Client: My target is a Gp37 family protein from Desulfovibrionaceae: MATTNEILAAVRERLATLPLAAELWPEHHEKYRLNHPLGAALVGYAGARFGDAKDVGICIQERDMVIPVILCFRQLNGPNGAIDMLDRVRTLLLGFAPPDCDKILLQAEKFAGEEDRVWWYQLDVACRTMAVEDAEEEDGPVLTHLNYEEQPL

My starting minibinder is: QRRRRDDEDVKELFKEFLDALEELLEDEDDLDDEDRDEIDLIMRFFRFKKRRGSARGIYLFRKMFRYLKRKLRRRRRR

In silico complex, binder last:
């Protein structure tokens, strides 16, 4: 399964197509300073809920991730303002499938405040994937049975 | 090395398996909700793995495939 970091990187990369600074959430968000002339989109990870474990030869659980996207922009209204960019981010992310994930769905959006004349919004998206038992080749001679030229599987 | 060729063969195997499972879901009207949920979960897993095409997952494929075949055989014999 794709790692959490791979999934977050895919979301960041998709947001990078917009005229903004697309970044992962800063390690010390209280020290974050907006350097882009318009604004930024900051991709976080708020956690996941796991479904019931199913044993189908291996253990699998559904994993429903929450990915907050924090927008911070120098203008509130009008073209390239926070509200305009929120609309564009929402459209860009709805239906996007990160690696090993279902299509992203929207969960919530809210005003997150104004600080130092920068306008903040938060868009939470849901990203469904799986948690899968790591039962690799240690349990069997898998490579012995993978000669596709002589013994197709 | 044959690693890249093995990965492409694994992708084709996963595609054939997914196609067979999709036909099974369409053809079997008497699957209960639990069986359908398990099949759907297995199909989602292999859709993800088919995209990546890694031979590393082939052992997991066999475990799931054997489980599913055994389960469906028991239902048909009734």
């Amino acid at each position: 399964m794709a790692t959490t970091n791979e999934i977050l990187a895919a979301v960041r990369e998709r947001l990078a197509t917009l005229p903004l600074a697309a970044e992962l959430w800063p390690e010390h968000h209280e020290k974050y300073r907006l350097n882009h002339p318009l604004g930024a989109a900051l991709v976080g990870y708020a956690g996941a809920r796991f479904g019931d474990a199913k044993d189908v030869g291996i253990c699998i659980q559904e994993r429903d991730m929450v990915i907050p996207v924090i927008l911070c922009f120098r203008q509130l209204n009008g073209p390239n303002g926070a509200i305009d960019m929120l609309d564009r981010v929402r459209t860009l992310l709805l239906g996007f499938a990160p690696p090993d994930c279902d299509k992203i769905l929207l969960q919530a959006e809210k005003f997150a405040g104004e600080e130092d004349r920068v306008w903040w919004y938060q868009l939470d998206v849901a990203c469904r994937t799986m948690a899968v038992e790591d039962a690799e080749e240690e349990d069997g001679p898998v490579l012995t049975h993978l000669n596709y030229e002589e013994q197709p599987l | 090395q044959r690693r890249r060729r093995d990965d492409e063969d694994v992708k084709e195997l996963f595609k054939e398996f997914l196609d067979a499972l999709e036909e099974l879901l369409e053809d079997e009207d008497d699957l209960d909700d639990e069986d359908r949920d398990e099949i759907d979960l297995i199909m989602r897993f292999f859709r993800f793995k088919k995209r990546r095409g890694s031979a590393r997952g082939i052992y997991l494929f066999r475990k799931m495939f054997r489980y599913l075949k055994r389960k469906l055989r028991r239902r048909r014999r009734r």

Consultant: Every structure and outcome here is computed, not measured, with each effect judged from a predicted interface.

Client: Is the binder worse after K to H at position 49 and M to Q at position 64?

Consultant: No, it is predicted to bind about the same. The binder's loop residue 49 only grazed target M1 and D100, and now grazes M1. In helix 3, Q64 keeps target I58 and trades I60 for V56 as the pose shifts. Neither old side chain seems essential, and the parent sequence stays.

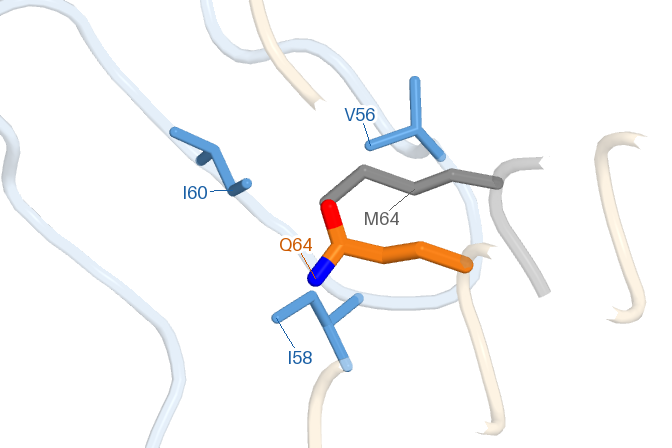
M to Q at position 64 by target V56, I58 and I60, with the old side chain gray, the new orange and the target blue. In every panel, a dashed line is a polar contact in that particular model; the discussion ignores those that don't recur across predictions.

Client: If we swap in D to E at position 6, I to K at position 42 and K to A at position 63, does its hold change?

Consultant: Yes, it is predicted to lose hold, and no reliable pose emerges. Binder D6 had no steady contact, but I42 in helix 2 lay against target V56, a greasy partner for lysine. Alanine may also forfeit K63's packing on target I58 and salt bridge to D139.

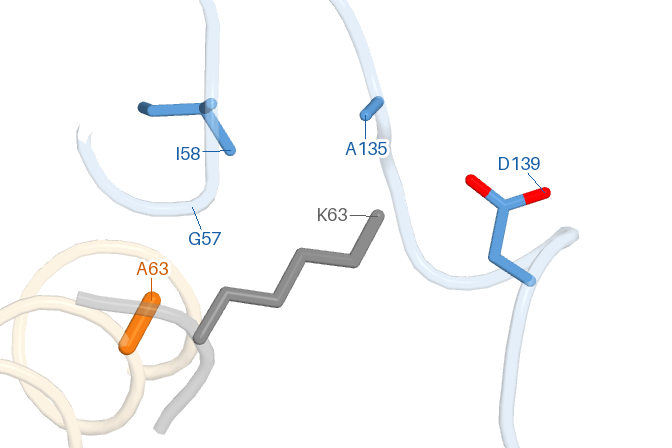
K to A at position 63, overlaid on the parent pose near target I58 and D139.

Client: Do L to M at position 41 and F to L at position 48 leave binding intact?

Consultant: Yes, and they improve predicted binding. Both sit in helix 2. M41 keeps target K54, I60 and M130 and adds Q61 and E62. L48 gives up target M1, keeps D100, C101 and M130, and adds D102 and T129. These more flexible hydrophobic side chains may seat the helix better, though their shares are unknown. The pose shifts, and binder R56 pairs with target D134. This mutant becomes the parent sequence.

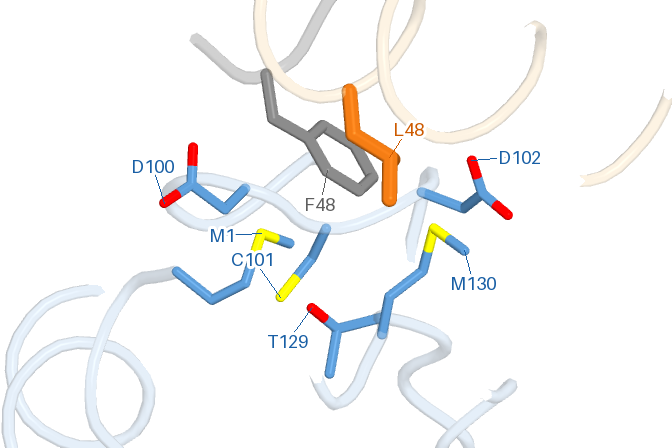
F to L at position 48, near target D100, C101 and M130.

Client: What verdict would you give I to M at position 42 with R to H at position 62?

Consultant: Unfavourable; predicted binding goes down. M42 still meets target V56, and binder position 62 has no steady contact either way, so the contacts leave the loss unexplained.

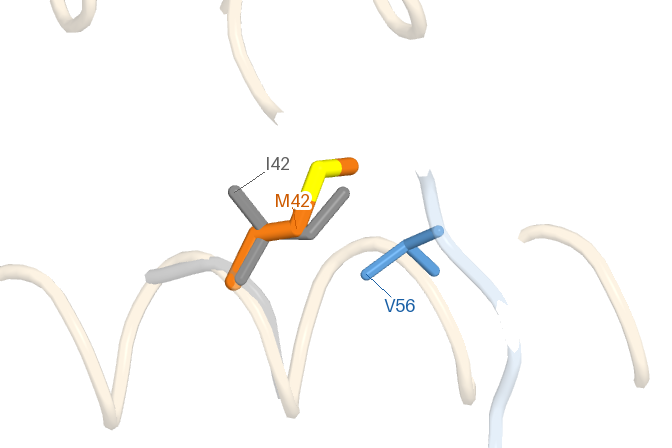
I to M at position 42, beside target V56.

Client: Evaluate R to G at position 4, R to S at position 51 and K to G at position 63.

Consultant: This mutant probably underperforms the parent sequence in predicted binding. Binder position 4 stays out of contact, and S51 loses a faint touch on target A97, P98 and C101. In a shifted pose, G63 loses the packing on target I58 and only skims V56 and G57. Glycine may also loosen helix 3.

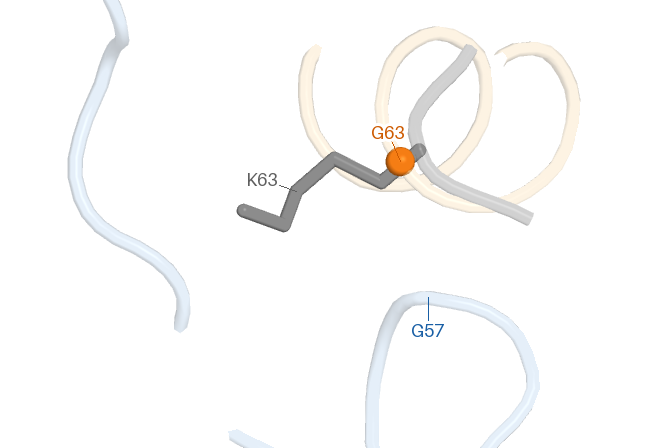
K to G at position 63 near target G57, with the old binder overlaid on the new pose.

Client: Choose one label, beneficial, detrimental or neutral, for D to W at position 37, E to F at position 38 and K to L at position 49.

Consultant: Strongly detrimental, by prediction, with no dependable pose. Binder D37 brushed target K54 and E38 rested on V56, so large rings may crowd that loop. Leucine also cannot keep the salt bridge K49 makes to target D100 in this parent sequence.

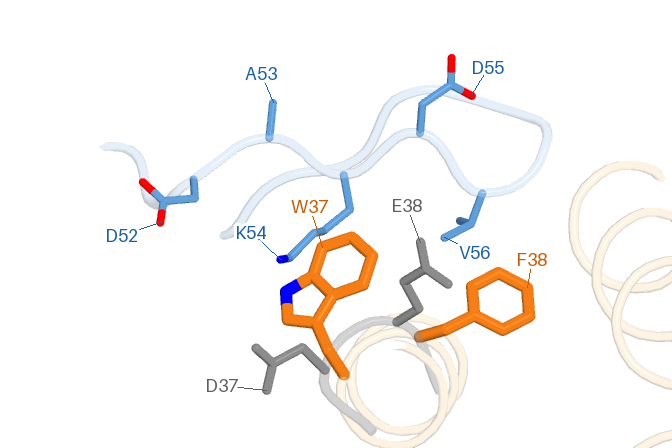
D to W at position 37 and E to F at position 38, overlaid on the parent pose near target K54 and V56.

Client: Is the binder worse after L to S at position 13, L to P at position 48 and R to E at position 52?

Consultant: Yes, it is predicted to bind far worse, and its placement is uncertain. Binder L13 touched target Y148, L48 sat against D100 to D102, T129 and M130, and R52 touched P99. Proline could distort helix 2, and glutamate adds negative charge near target D100.

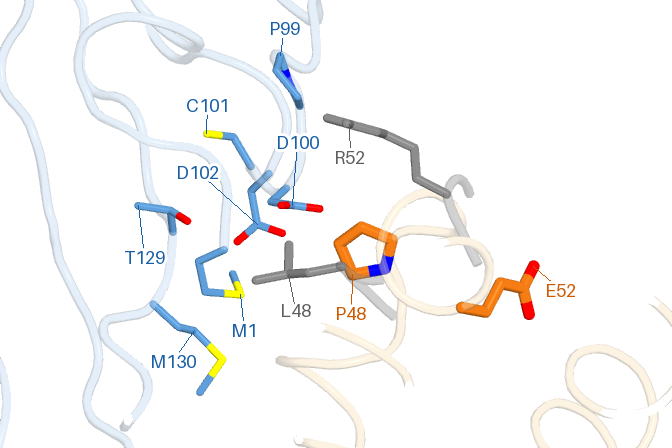
L to P at position 48 and R to E at position 52, overlaid on the parent pose near target P99, D100 and M130.

Client: With R to V at position 5, R to L at position 44 and Y to R at position 67, does it hold on differently?

Consultant: Yes, its modelled hold weakens. L44 in helix 2 still packs on target E62 and M130 but loses the salt bridges to E62 and D102, perhaps leaving E62 short of a polar partner. Binder R67 and R47 gain bridges to target D55 and D102 respectively, apparently without compensating. V5 loses only a slight touch on target Y148.

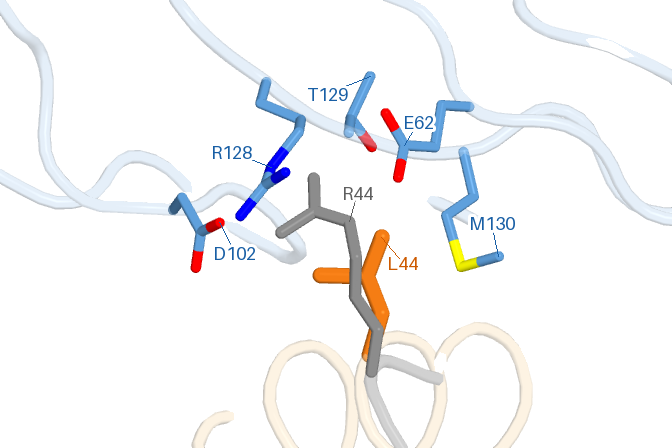
R to L at position 44, near target E62, D102 and M130.

Client: Do L to K at position 13, R to N at position 44 and I to V at position 58 leave binding intact?

Consultant: Yes, predicted binding is essentially untouched. N44 hydrogen bonds to target E62 and packs on M130, while binder R47 takes over D102. Beside the leucine mutant, this suggests that polarity matters more than charge at position 44. K13 loses target Y148, and binder position 58 stays out of contact. The parent sequence is kept.

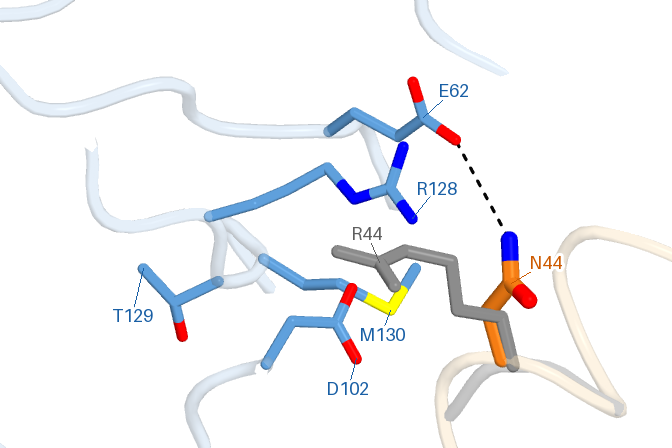
R to N at position 44, near target E62, D102 and M130.

Client: What is your verdict on K to F at position 49, Y to H at position 59 and M to I at position 64?

Consultant: Very favourable; predicted binding goes up greatly. F49 keeps target M1, a suitable hydrophobic partner, but drops the D100 salt bridge. As the pose shifts, binder K50's backbone hydrogen bonds to D100 instead. H59 only grazes target A135 and E136, where tyrosine packed and hydrogen bonded, and I64 narrows from target V56, I58 and I60 to I58. Better seating may outweigh the lost contacts, but no mutation can be credited alone. This becomes the parent sequence.

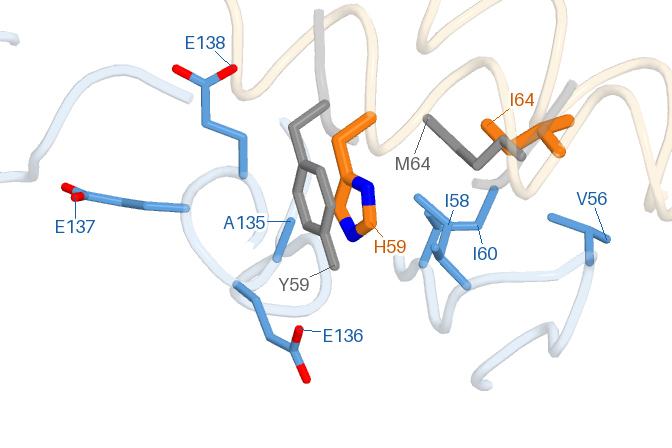
Y to H at position 59 and M to I at position 64, near target I58, A135 and E136.

Client: Evaluate I to V at position 42, L to H at position 60 and K to R at position 63.

Consultant: It probably falls far below the parent sequence in predicted binding. V42 still touches target V56. In helix 3, H60 keeps target I58 but trades A135 for V132, bringing a polar ring to a hydrophobic patch. The pose shifts, and R63's new bonds to target E133 and the G57 backbone do not rescue it.

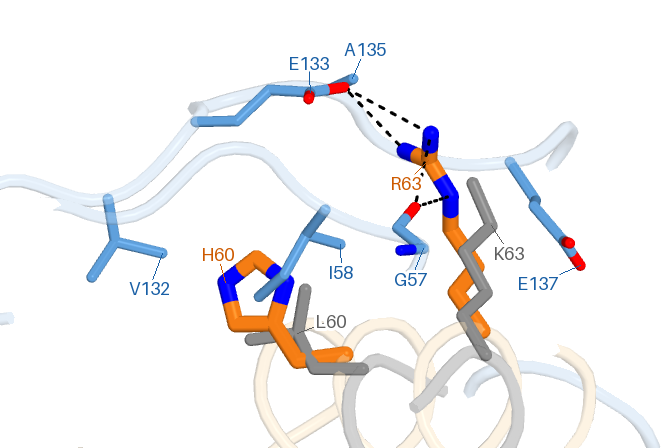
L to H at position 60 and K to R at position 63, near target I58, V132 and E133.

Client: Which label fits I to R at position 42 with F to L at position 49?

Consultant: Highly detrimental in the prediction, which settles on no pose. Arginine puts charge where binder I42 met target V56, echoing the earlier lysine, and leucine replaces the ring that lay on target M1. Either could contribute.

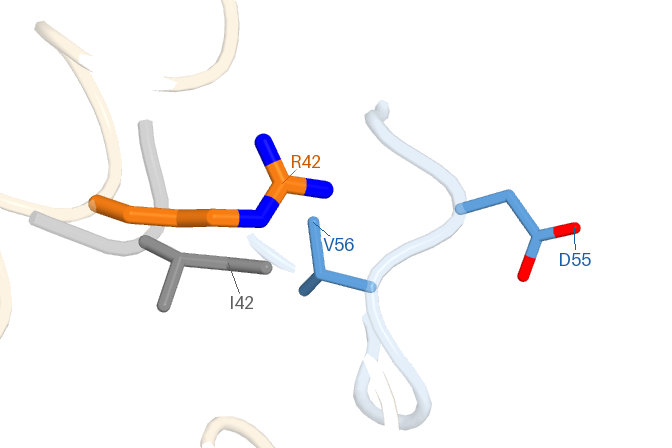
I to R at position 42, overlaid on the parent pose near target D55 and V56.

Client: Is the binder worse after just I to V at position 42 and L to H at position 60?

Consultant: Yes, much worse by prediction, even with K63 retained. V42 keeps target V56, while H60 keeps I58 and A135 and adds a hydrogen bond to the E133 backbone. Since the partners survive, the cost may lie in valine's shorter reach or histidine's polarity.

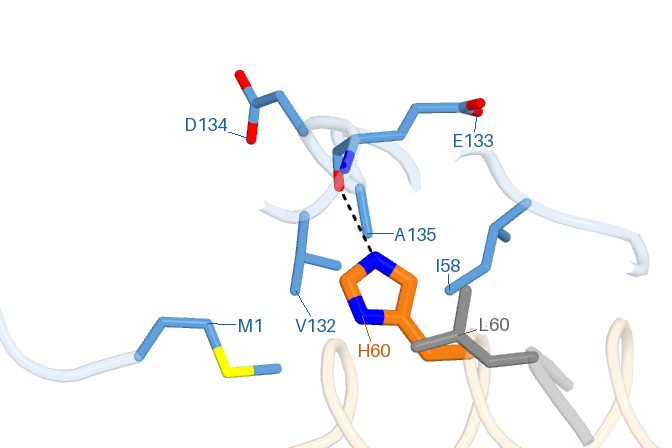
L to H at position 60, near target I58, E133 and A135.

Client: If we swap in R to Y at position 2, L to H at position 60 and K to R at position 63, does its hold change?

Consultant: Yes, its predicted hold drops sharply. Binder position 2 stays out of contact. H60 moves from target A135 to V132 and bonds to the E133 backbone, while R63 adds A135. The shifted binder loses F49's contact with target M1 and K50's bond to D100.

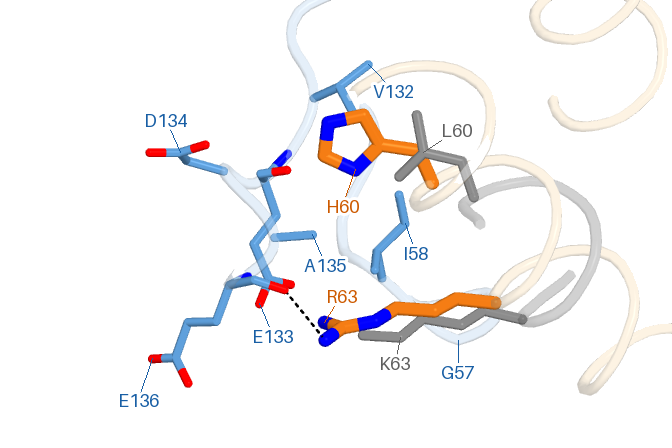
L to H at position 60 and K to R at position 63, near target I58, V132 and A135.

Client: Do D to F at position 6, E to M at position 38 and Y to V at position 67 leave binding intact?

Consultant: No, they severely impair predicted binding. F6 makes no steady contact and M38 keeps target V56, but V67 loses V56, perhaps being too short. In the shifted pose, binder I42 also leaves V56, and M41 leaves target Q61 and M130.

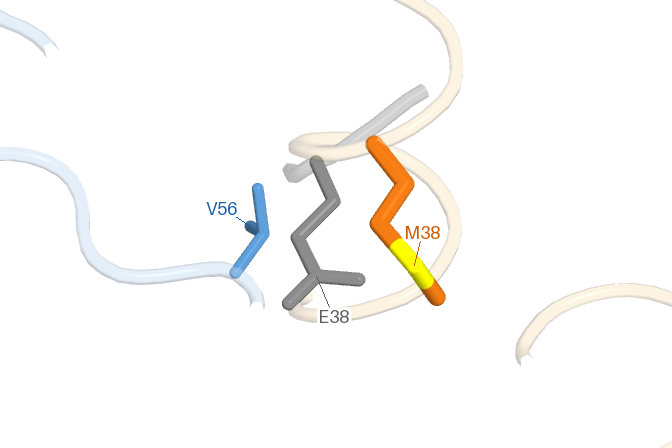
E to M at position 38 beside target V56, with the old binder overlaid on the new pose.

Client: What verdict would you give I to V at position 42, F to M at position 49 and R to K at position 56?

Consultant: Very unfavourable; predicted binding falls steeply. V42 keeps target V56, but M49 only brushes M1 and D100, and K56 loses arginine's salt bridge to target D134. The pose shifts and binder K50's bond to D100 disappears, so several losses may add up.

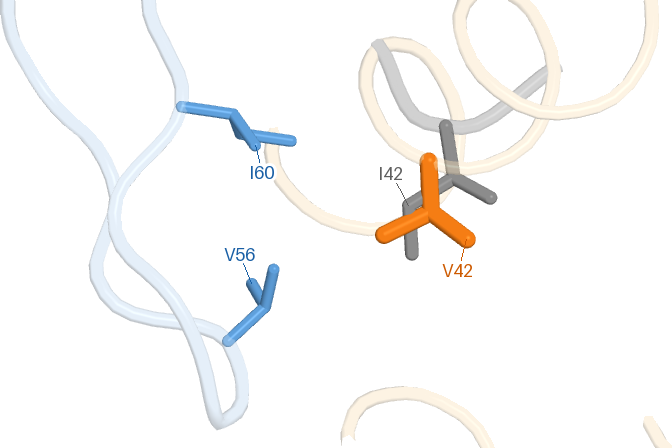
I to V at position 42 near target V56 and I60, with the old binder overlaid on the new pose.

Client: Evaluate L to H at position 60 with K to R at position 63 alone.

Consultant: It probably trails the parent sequence by far in predicted binding. H60 again trades target A135 for V132, R63 picks up A135, and the binder's F49 and K50 lose their contacts. This pair suffices without mutations at positions 2 or 42. Histidine is the recurring suspect, though it is not tested singly.

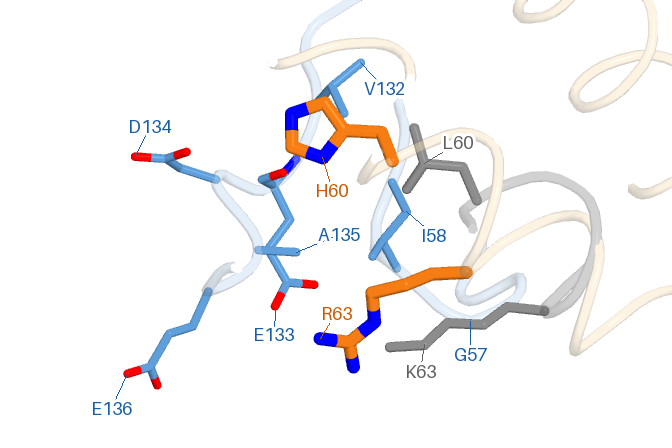
L to H at position 60 and K to R at position 63, near target I58, E133 and A135.

Client: Choose a label for R to Y at position 2 with E to K at position 12.

Consultant: Strongly detrimental, as modelled. Neither helix 1 position steadily touches the target before or after, so direct contacts cannot explain it. The pose shifts and binder K50 loses its bond to target D100, hinting at an indirect effect.

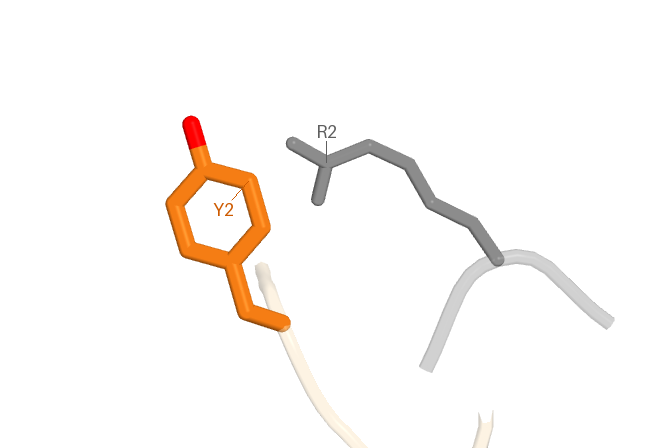
R to Y at position 2, with the old binder overlaid on the new pose and no target residue close enough to draw.

Client: Is the binder worse after L to V at position 48, F to R at position 49 and L to F at position 60?

Consultant: Yes, it is predicted to bind far worse. The shorter V48 loses target D102 and M130, and R49 merely skims M1 and D100. F60 adds target V132, but the pose shifts and binder K50 loses D100. Thinner packing at positions 48 and 49 may be the cost.

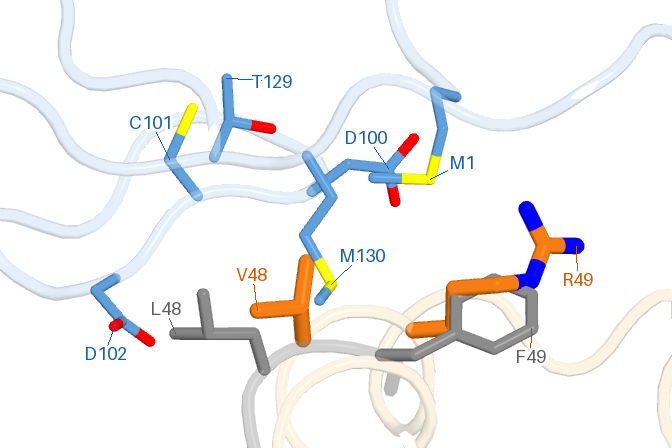
L to V at position 48 and F to R at position 49, near target M1, D100 and M130.

Client: Which design comes out best?

Consultant: The one carrying M41, L48, F49, H59 and I64, predicted to bind far better than the start, with a confidently modelled interface: QRRRRDDEDVKELFKEFLDALEELLEDEDDLDDEDRDEIDMIMRFFRLFKRRGSARGIHLFRKIFRYLKRKLRRRRRR

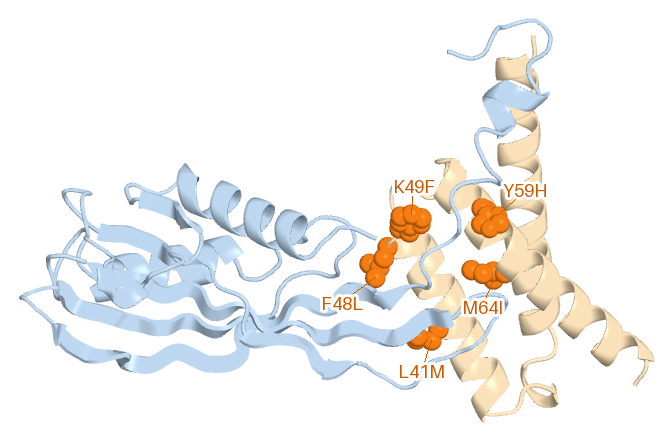
The final complex, with the target pale blue, the binder pale orange and side chains that differ from the start as orange spheres.

Client: What does this target want from a binder?

Consultant: The predictions favor hydrophobic packing edged by polar contacts. Binder M41, F45 and L48 gather around target M130, F49 meets M1, and K50's backbone bonds to D100. The target's V56 and I58 loop takes the binder's E38, I42, L60, K63, I64 and Y67. Arginines at binder positions 44, 47 and 56 pair with target E62, D102 and D134, though asparagine appears tolerable at 44.

They disfavor replacing binder I42, especially with a charged residue, and disfavor histidine at 60, leucine at 44, bulky rings at 37 and 38, proline or valine at 48, and very short side chains at 63 or 67. These mutations all come in combinations, so individual blame remains an inference.